The target was the fast-type isoform of myosin-binding protein C, a protein of the thick filaments of skeletal muscle; the sequence used may be a single domain of it.

Target sequence: GSSGSSGAEEPTGVFLKKPDSVSVETGKDAVVVAKVNGKELPDKPTIKWFKGKWLELGSKSGARFSFKESHNSASNVYTVELHIGKVVLGDRGYYRLEVKAKDTCDSCGFNIDVEAPR

The binder was a nanobody of 123 residues, numbered sequentially along the chain rather than by an antibody scheme.

Starting binder sequence: QVQLQESGGGLVQAGGSLRLSCTASGRSVSDLDTGWFRQAPGKEREFVATVYRGSDDTDYADSVKGRFTISRDNAKNTVYLQMNSLKPEDTAVYYCAADPFNYRGSVNINDYWGQGTQVTVSS

Structure prediction before any mutation:
């Protein structure tokens, strides 16, 4: 088995708050939130969400997937969200959030666990 | 320390089928995310399909959904790509890839890649 990850609260790189792993029942919505420190970035970041290492999530992922980004200009903090509506069992797995701005690139991972109704 | 060997490529007529195999050594495919990519001449390598460690869950590129099926045989340490209803647009070198470290921490781990196998779909 693998060793556990370091704490999700560690403020390294560009993340003020890394996404937490979530557990959700089928048919419910999953929401994963992260906060990105704009002070650590040379300009506005590009945010990408992945399932596993290779599958980028976006408009081609279907209507159940939506992505939100907001920016607090006073604190220079970006809040970024992945929303998966009406979760199905196949949505379970390891996901990755990537933040990139010019030469700055950072990423972190999280899990979405999906529980069938009992 | 993972080695991947692809096989099963070849020439096939449009509408036909072909099955690619990727046999791993060094690690069990049950502990790896494994996938297929393809690269046509003059184009960037593109994702085709993946099967995830631990769960047998799969995902596919839109262009192959419903036509291609990825599967894993732990006993043979092999991952397969069944390709049905082939089109000339599927012509490419197909590469097997494996991710031995599923996004843990900040470890910079390169994927492992096979040498590729040519698939040519004639009209």
């Amino acid at each position: 088995g693998s060793s556990g990850s370091s704490g999700a609260e560690e403020p390294t790189g560009v993340f003020l708050k890394k996404p937490d792993s979530v557990s959700v029942e089928t048919g419910k919505d999953a929401v994963v939130v992260a906060k990105v420190n704009g002070k650590e970035l040379p300009d506005k970041p590009t945010i990408k969400w992945f399932k596993g290492k290779w599958l980028e999530l976006g408009s081609k992922s279907g209507a159940r997937f939506s992505f939100k980004e907001s920016h607090n200009s006073a604190s220079n903090v970006y809040t970024v969200e992945l929303h998966i509506g009406k979760v199905v069992l196949g949505d379970r797995g390891y996901y990755r959030l990537e933040v990139k701005a010019k030469d700055t690139c950072d990423s972190c991972g999280f899990n979405i666990d999906v529980e069938a109704p009992r | 320390q993972v080695q991947l060997q692809e096989s099963g490529g070849g020439l096939v007529q449009a509408g036909g089928s072909l099955r690619l195999s990727c046999t791993a050594s060094g690690r069990s495919v049950s502990d790896l995310d494994t996938g297929w990519f393809r690269q046509a001449p003059g184009k960037e390598r593109e994702f085709v399909a993946t099967v995830y460690r631990g769960s047998d869950d799969t995902d596919y590129a839109d262009s192959v959904k419903g036509r291609f099926t990825i599967s894993r045989d732990n006993a043979k340490n092999t991952v397969y790509l069944q390709m049905n209803s082939l089109k000339p647009e599927d012509t490419a070198v197909y590469y097997c890839a494996a991710d031995p470290f599923n996004y843990r921490g900040s470890v910079n781990i390169n994927d492992y890649w096979g040498q590729g196998t040519q698939v040519t779909v004639s009209s």

The modelled site centred on target residues Lys51 to Leu55, with Trp54 prominent, and on a neighbouring strand carrying Arg92, Tyr94 and Arg96. In the starting binder, framework residues Phe37 and Phe47 and CDR3 residue Ala97 lay against Trp54. Acidic side chains answered the basic ones: Asp57 paired with Arg92, Asp59 with Lys51 and Asp111 with Lys53. Structures and binding outcomes alike are computed here, not measured. Each design below carried its replacements on the incumbent, the best binder so far.

### Design 1: Asp99→Phe + Tyr103→Arg

Both replacements fell in CDR3. Asp99 lay against the target's Lys53 and Trp54; Tyr103 touched Gly52, Lys53, Tyr94 and Arg96 and hydrogen-bonded to the backbone of Gly52 and Lys53. Asp99→Phe + Tyr103→Arg was predicted to weaken binding greatly, and the incumbent stood. Neither new side chain could be placed reliably. An arginine at 103 probably met repulsion from Lys53 and Arg96, though the pair was not separated.

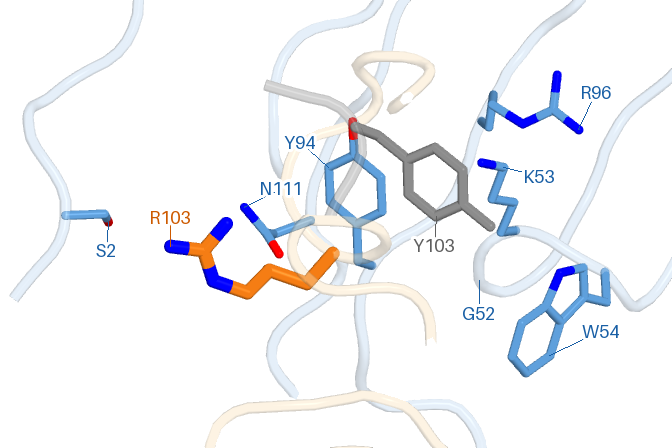
Tyr103→Arg laid onto the earlier pose, with the old side chain gray, the new one orange and target residues, including Gly52, Lys53, Tyr94 and Arg96, blue. These views use one predicted model apiece and draw its polar contacts as dashes; the discussion ignores those that don't recur across predictions.

### Design 2: Thr34→Val + Asp99→Glu

Thr34, in CDR1, only grazed the target's Trp54, whereas Asp99 rested on Lys53 and Trp54. As a variant of the incumbent, Thr34→Val + Asp99→Glu was predicted to be a much weaker binder, and it was not adopted. The model gave no trustworthy placement for either residue. Glutamate kept the charge of aspartate but was longer, so size may have mattered; the valine's share is unknown.

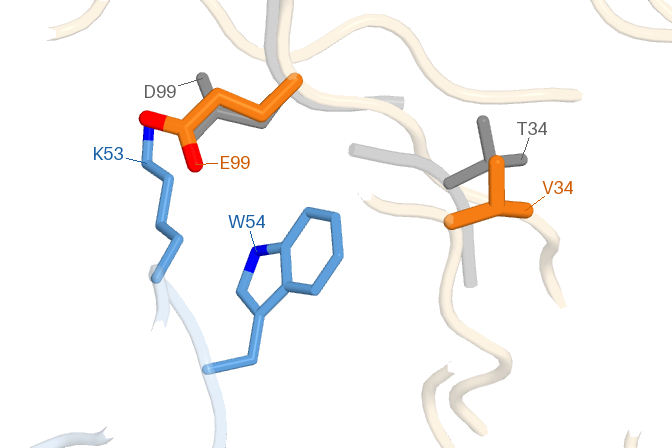
Thr34→Val and Asp99→Glu near target residues Lys53 and Trp54.

### Design 3: Arg104→Gly

Arg104, in CDR3, had no lasting contact with the target. For the Arg104→Gly variant, predicted binding probably deteriorated, by a clear but not extreme margin, and Arg104 stayed. Glycine likewise made no lasting contact, so the interface does not explain the loss.

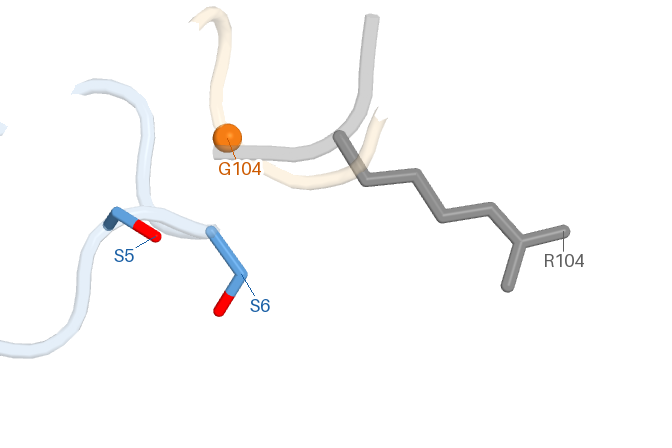
Arg104→Gly, with the old binder laid onto the new pose, near target residues Ser5 and Ser6.

### Design 4: Asp33→Glu + Ser106→Arg

Asp33, in CDR1, just brushed the target's Trp54; Ser106, in CDR3, had no steady contact. This binder was predicted to be likely far tighter than the incumbent, and both replacements were carried forward. Glu33 now reached Gly52, Lys53 and Trp54 and hydrogen-bonded to the backbone of Lys53. Arg106 still found no steady partner. The pose shifted, with Tyr52 gaining Gly52 and Thr50 losing Trp54. The longer acidic side chain plausibly helped beside Lys53, but the two replacements were never tested apart.

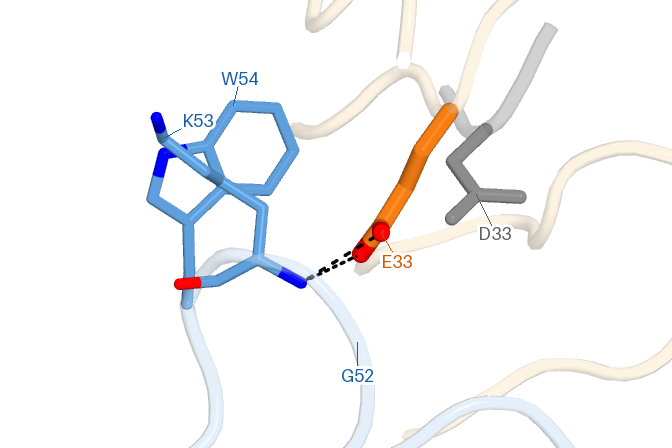
Asp33→Glu beside target residues Gly52, Lys53 and Trp54.

### Design 5: Val107→Arg

Val107, in CDR3, had no steady contact with the target. Under the Val107→Arg variant, interaction with the target was predicted to be essentially unaffected, and the incumbent kept its valine. Arg107 did settle against the target's Ser107, but that contact brought no predicted benefit, perhaps because serine offers a charged side chain little to pair with.

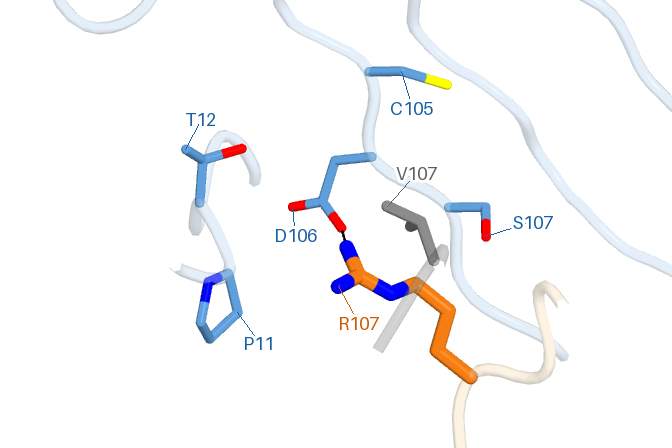
Val107→Arg, with the old binder laid onto the new pose, near target residues Cys105, Asp106 and Ser107.

### Design 6: Tyr52→Gln + Ala98→Gly

Tyr52, in CDR2, covered the target's Lys51 and Gly52; Ala98, in CDR3, made slight contact with Trp54. Tyr52→Gln + Ala98→Gly was predicted to weaken binding severely, and neither was kept. In a shifted pose, Gln52 moved to Tyr94 and hydrogen-bonded to its backbone, while Gly98 still only skimmed Trp54. Losing the aromatic ring was the likelier cause, although this pair alone could not show it.

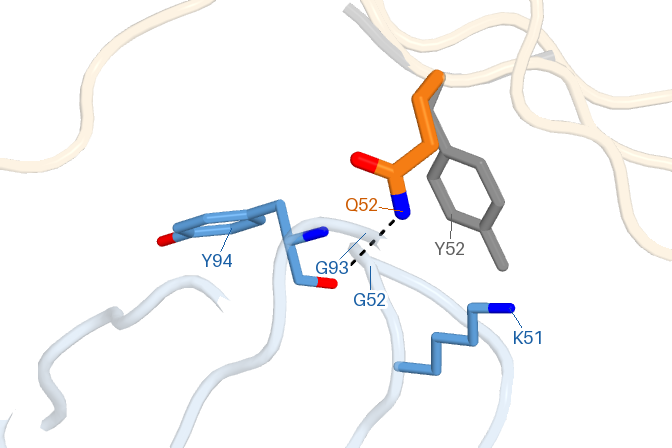
Tyr52→Gln, with the old binder laid onto the new pose, near target residues Lys51, Gly52, Gly93 and Tyr94.

### Design 7: Tyr52→Gln

Here the Tyr52 replacement was made alone, again removing the tyrosine that lay over the target's Lys51 and Gly52. As a variant of the incumbent, Tyr52→Gln was predicted to be a far weaker binder, so Tyr52 remained. Gln52 touched Gly93 and Tyr94 and hydrogen-bonded to the backbone of Tyr94. Asp59 gained contact with Lys51, but Phe101 lost Tyr94. This replacement was thus enough by itself for a large predicted loss; a new hydrogen bond apparently did not repay the lost aromatic surface.

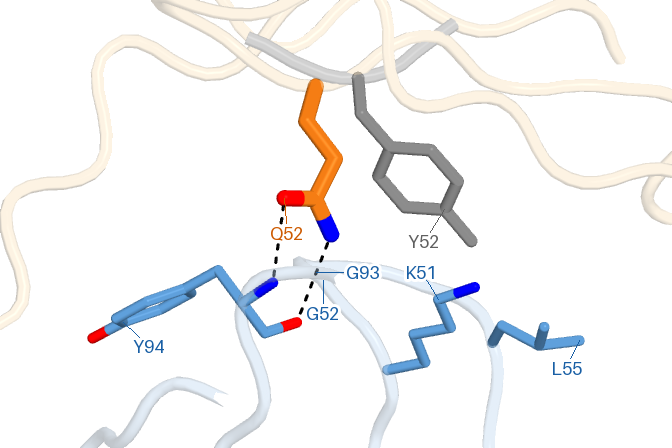
Tyr52→Gln among target residues Lys51, Gly52, Leu55, Gly93 and Tyr94.

### Design 8: Asp57→Trp

Asp57, in CDR2, formed a salt bridge with the target's Arg92. For the Asp57→Trp variant, predicted binding probably deteriorated, and by a wide margin; the aspartate was retained. The pose shifted and Trp57 lay on Leu89 and Gly90 instead. Tryptophan has no charge to offer Arg92, which likely accounts for part of the loss.

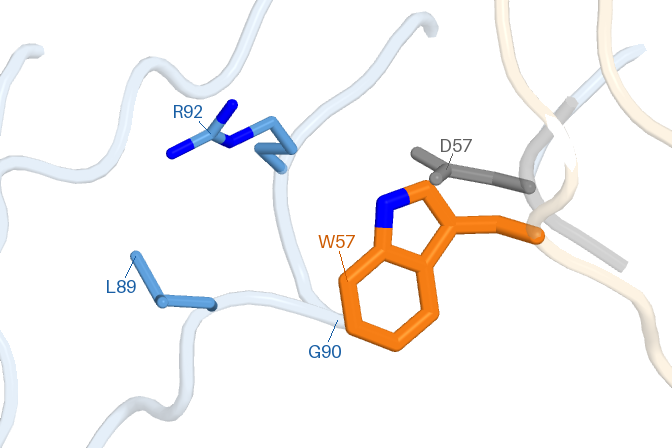
Asp57→Trp near target residues Leu89, Gly90 and Arg92.

### Design 9: Gly35→Leu

Gly35, in CDR1, only just met the target's Trp54. The Gly35→Leu binder was predicted to be likely much looser than the incumbent, which was left unchanged. Leu35 had no dependable placement. The added bulk probably did not fit at this position.

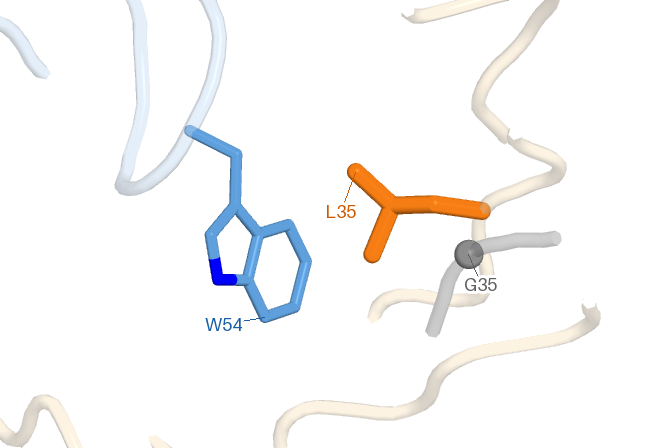
Gly35→Leu near target residue Trp54.

### Design 10: Tyr52→Ser + Ala97→Asn

Tyr52 covered the target's Lys51 and Gly52, and Ala97, in CDR3, sat against Trp54. Under the Tyr52→Ser + Ala97→Asn variant, interaction with the target was predicted to be strongly disfavoured, and the incumbent held. Neither new residue was modelled with confidence. Serine lacks the tyrosine's ring, in keeping with the loss seen for glutamine, but the effect of Asn97 was not isolated.

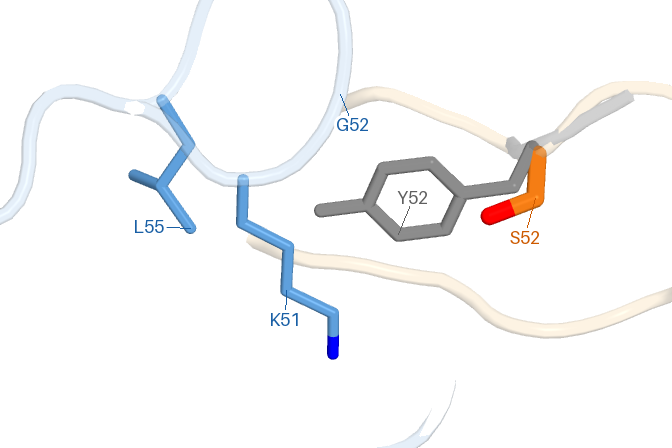
Tyr52→Ser laid onto the earlier pose, near target residues Lys51, Gly52 and Leu55.

### Design 11: Asp59→Trp + Ile109→Trp

Asp59, in CDR2, formed a salt bridge with the target's Lys51 and touched Leu55; Ile109, in CDR3, made only slight contact with Lys53. Asp59→Trp + Ile109→Trp was predicted to weaken binding greatly, and both original residues stayed. The model was unsure of both tryptophans. Replacing Asp59 removed the charge that had paired with Lys51, a probable cost, but either bulky ring could have contributed.

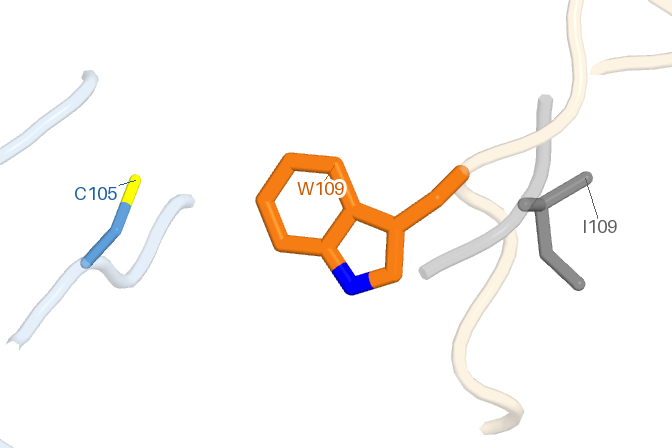
Ile109→Trp laid onto the earlier pose, near target residue Cys105.

### Design 12: Gly35→Ser + Ala98→Ile

Gly35 and Ala98 each made marginal contact with the target's Trp54. As a variant of the incumbent, Gly35→Ser + Ala98→Ile was predicted to be a far weaker binder, and it was set aside. No reliable pose emerged for either side chain. Both replacements added bulk near Trp54, which may have been poorly tolerated; which one mattered more is unresolved.

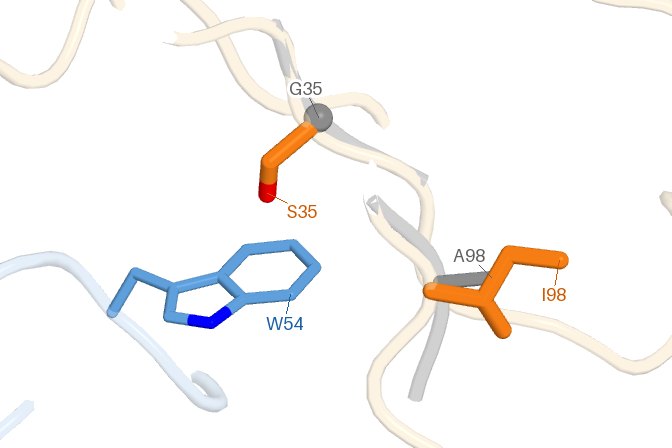
Gly35→Ser and Ala98→Ile laid onto the earlier pose, near target residue Trp54.

### Design 13: Asp57→Glu + Asp99→Val

Asp57 paired with the target's Arg92, and Asp99 lay against Lys53 and Trp54. For the Asp57→Glu + Asp99→Val variant, predicted binding probably deteriorated, plainly though not drastically, and the incumbent was kept. Glu57 touched Gly90 and no longer met Arg92, despite keeping its charge. Val99 retained both old contacts, and the backbone of Ile109 gained a hydrogen bond to Lys53. The lost salt bridge may explain the decline, but the pair was not dissected.

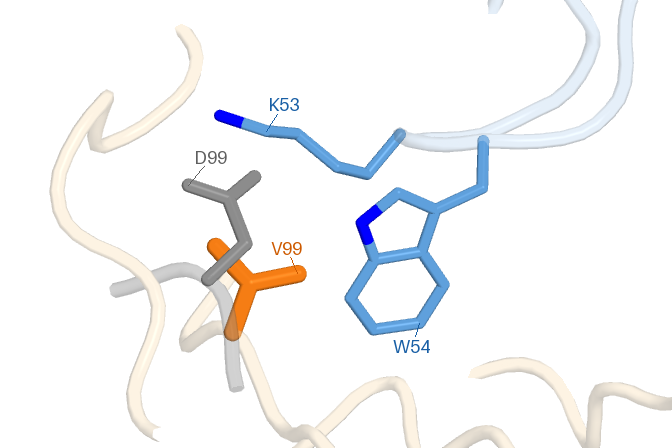
Asp99→Val near target residues Lys53 and Trp54.

### Design 14: Tyr52→Glu

Tyr52 again gave up its place over the target's Lys51 and Gly52, this time to an acidic residue. The resulting binder was predicted to be likely much looser than the incumbent, and tyrosine was retained. Glu52 could not be placed with confidence. A negative charge near Lys51 evidently did not make up for the missing aromatic ring.

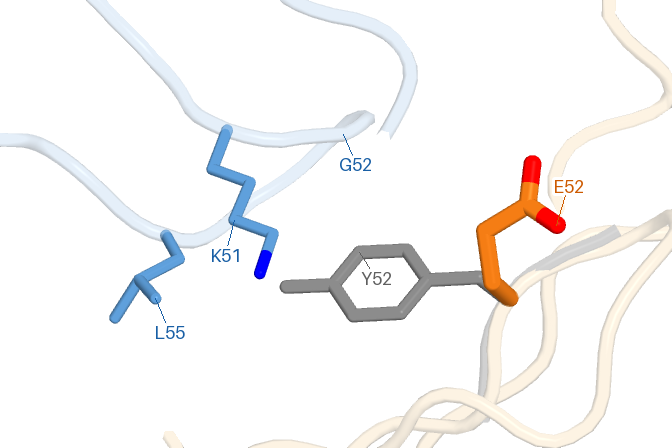
Tyr52→Glu laid onto the earlier pose, near target residues Lys51, Gly52 and Leu55.

### Design 15: Asp99→Ser

Asp99 rested on the target's Lys53 and Trp54. Under the Asp99→Ser variant, interaction with the target was predicted to be clearly favoured, and Ser99 joined the incumbent. Ser99 kept both contacts while the pose shifted: Glu33 now touched and hydrogen-bonded to Tyr94, and Tyr52 also reached Tyr94. The smaller, uncharged side chain may have allowed this closer engagement.

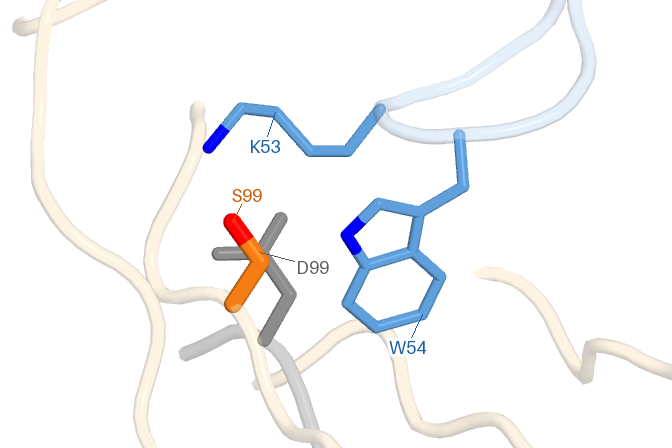
Asp99→Ser near target residues Lys53 and Trp54.

### Design 16: Ser99→Asp + Asn108→Asp

This design restored aspartate at 99, where serine lay against the target's Lys53 and Trp54. It also replaced Asn108, in CDR3, which hydrogen-bonded to Asp106 and Ser107, including the backbone of Ser107. Ser99→Asp + Asn108→Asp was predicted to weaken binding, by a plain margin, and neither was adopted. Asp99 kept its contacts, but Asp108 had no steady ones. Glu33 lost Tyr94 and Phe47 lost Trp54, while Asp57 gained contact with Arg92. Repulsion between Asp108 and the target's Asp106 may have added to the cost of undoing Ser99.

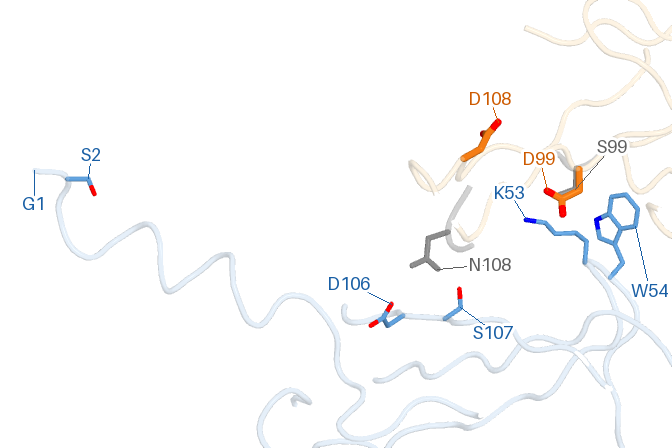
Ser99→Asp and Asn108→Asp near target residues Lys53, Trp54, Asp106 and Ser107.

### Design 17: Glu33→Arg + Gly35→Asp

Glu33 touched the target's Gly52, Lys53, Trp54 and Tyr94, with hydrogen bonds to Tyr94 and the backbone of Lys53; Gly35 merely skirted Trp54. As a variant of the incumbent, Glu33→Arg + Gly35→Asp was predicted to be a far weaker binder, and both residues were kept. Neither replacement had a credible pose. Arginine at 33 would probably be repelled by Lys53, but Gly35→Asp may have been costly too.

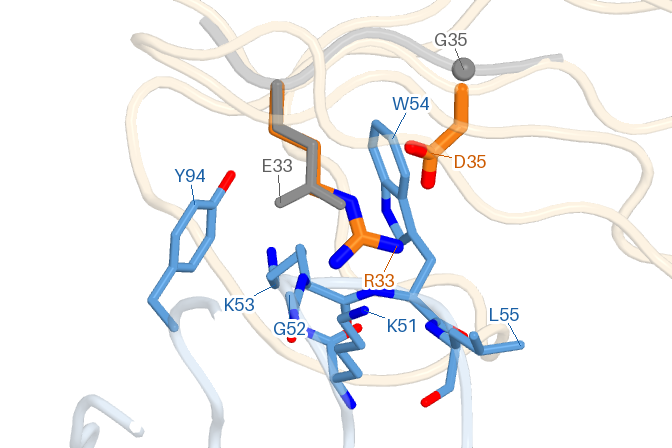
Glu33→Arg and Gly35→Asp laid onto the earlier pose, near target residues Gly52, Lys53, Trp54 and Tyr94.

### Design 18: Arg106→His + Asp111→Gln

Arg106 only glanced against the target's Gly4. Asp111, in CDR3, formed a salt bridge with Lys53, hydrogen-bonded to Trp54 and touched both. For the Arg106→His + Asp111→Gln variant, predicted binding probably deteriorated, by a large margin, and the incumbent was unchanged. Neither new side chain was confidently placed. Glutamine is uncharged and could not maintain the salt bridge, a likely though unisolated cause.

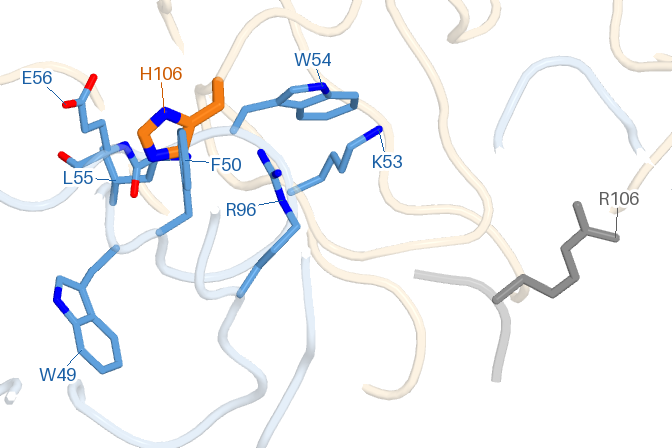
Arg106→His laid onto the earlier pose, near target residues including Lys53, Trp54 and Arg96.

### Overall best and what the target favours

The overall best was the incumbent from Design 15, the starting binder with Asp33→Glu, Ser106→Arg and Asp99→Ser. It was predicted to bind far better than the start.

Final binder sequence: QVQLQESGGGLVQAGGSLRLSCTASGRSVSDLETGWFRQAPGKEREFVATVYRGSDDTDYADSVKGRFTISRDNAKNTVYLQMNSLKPEDTAVYYCAASPFNYRGRVNINDYWGQGTQVTVSS

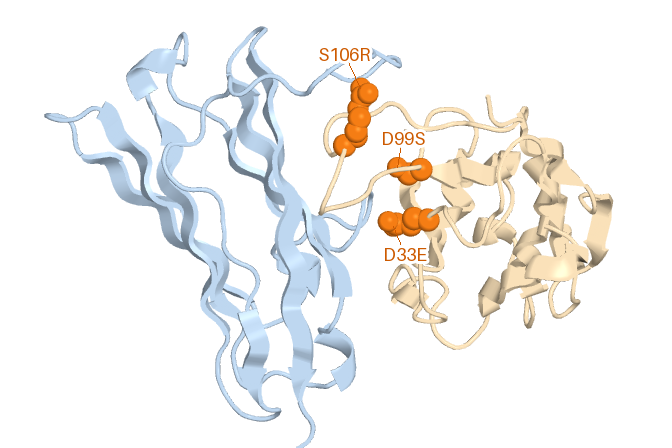
The whole final complex, with the target pale blue, the binder pale orange and the side chains that differ from the start shown as orange spheres.

The predictions favour a binder that encloses Trp54 and answers the basic residues around it with acids. Position 52 gave the firmest lesson: it wants tyrosine, since glutamine and glutamate each brought a large predicted loss alone, as did serine in a pair. Asp57 should face Arg92; tryptophan was strongly disfavoured there, and glutamate fared worse in a pair. Asp59 and Asp111 are best kept opposite Lys51 and Lys53, although each was tested only in company.

At 33, glutamate suits the ground between Lys53 and Tyr94, with the caveat that it arrived alongside Arg106. At 99, a small, uncharged serine was favoured over aspartate; phenylalanine, glutamate and valine appeared only in losing pairs. Gly35 is best left alone, as leucine by itself was costly. Phe37, Phe47 and Ala97 supply nonpolar contact with Trp54, but the two phenylalanines were never varied. In CDR3, Tyr103 and Asn108 also merit keeping, on less certain evidence, while position 107 tolerated either valine or arginine.

What to avoid, on these predictions, is bulk at Gly35, loss of the ring at Tyr52, and loss of the acid at Asp57. New contacts alone were a poor guide, as the replacements at 52 and 107 showed.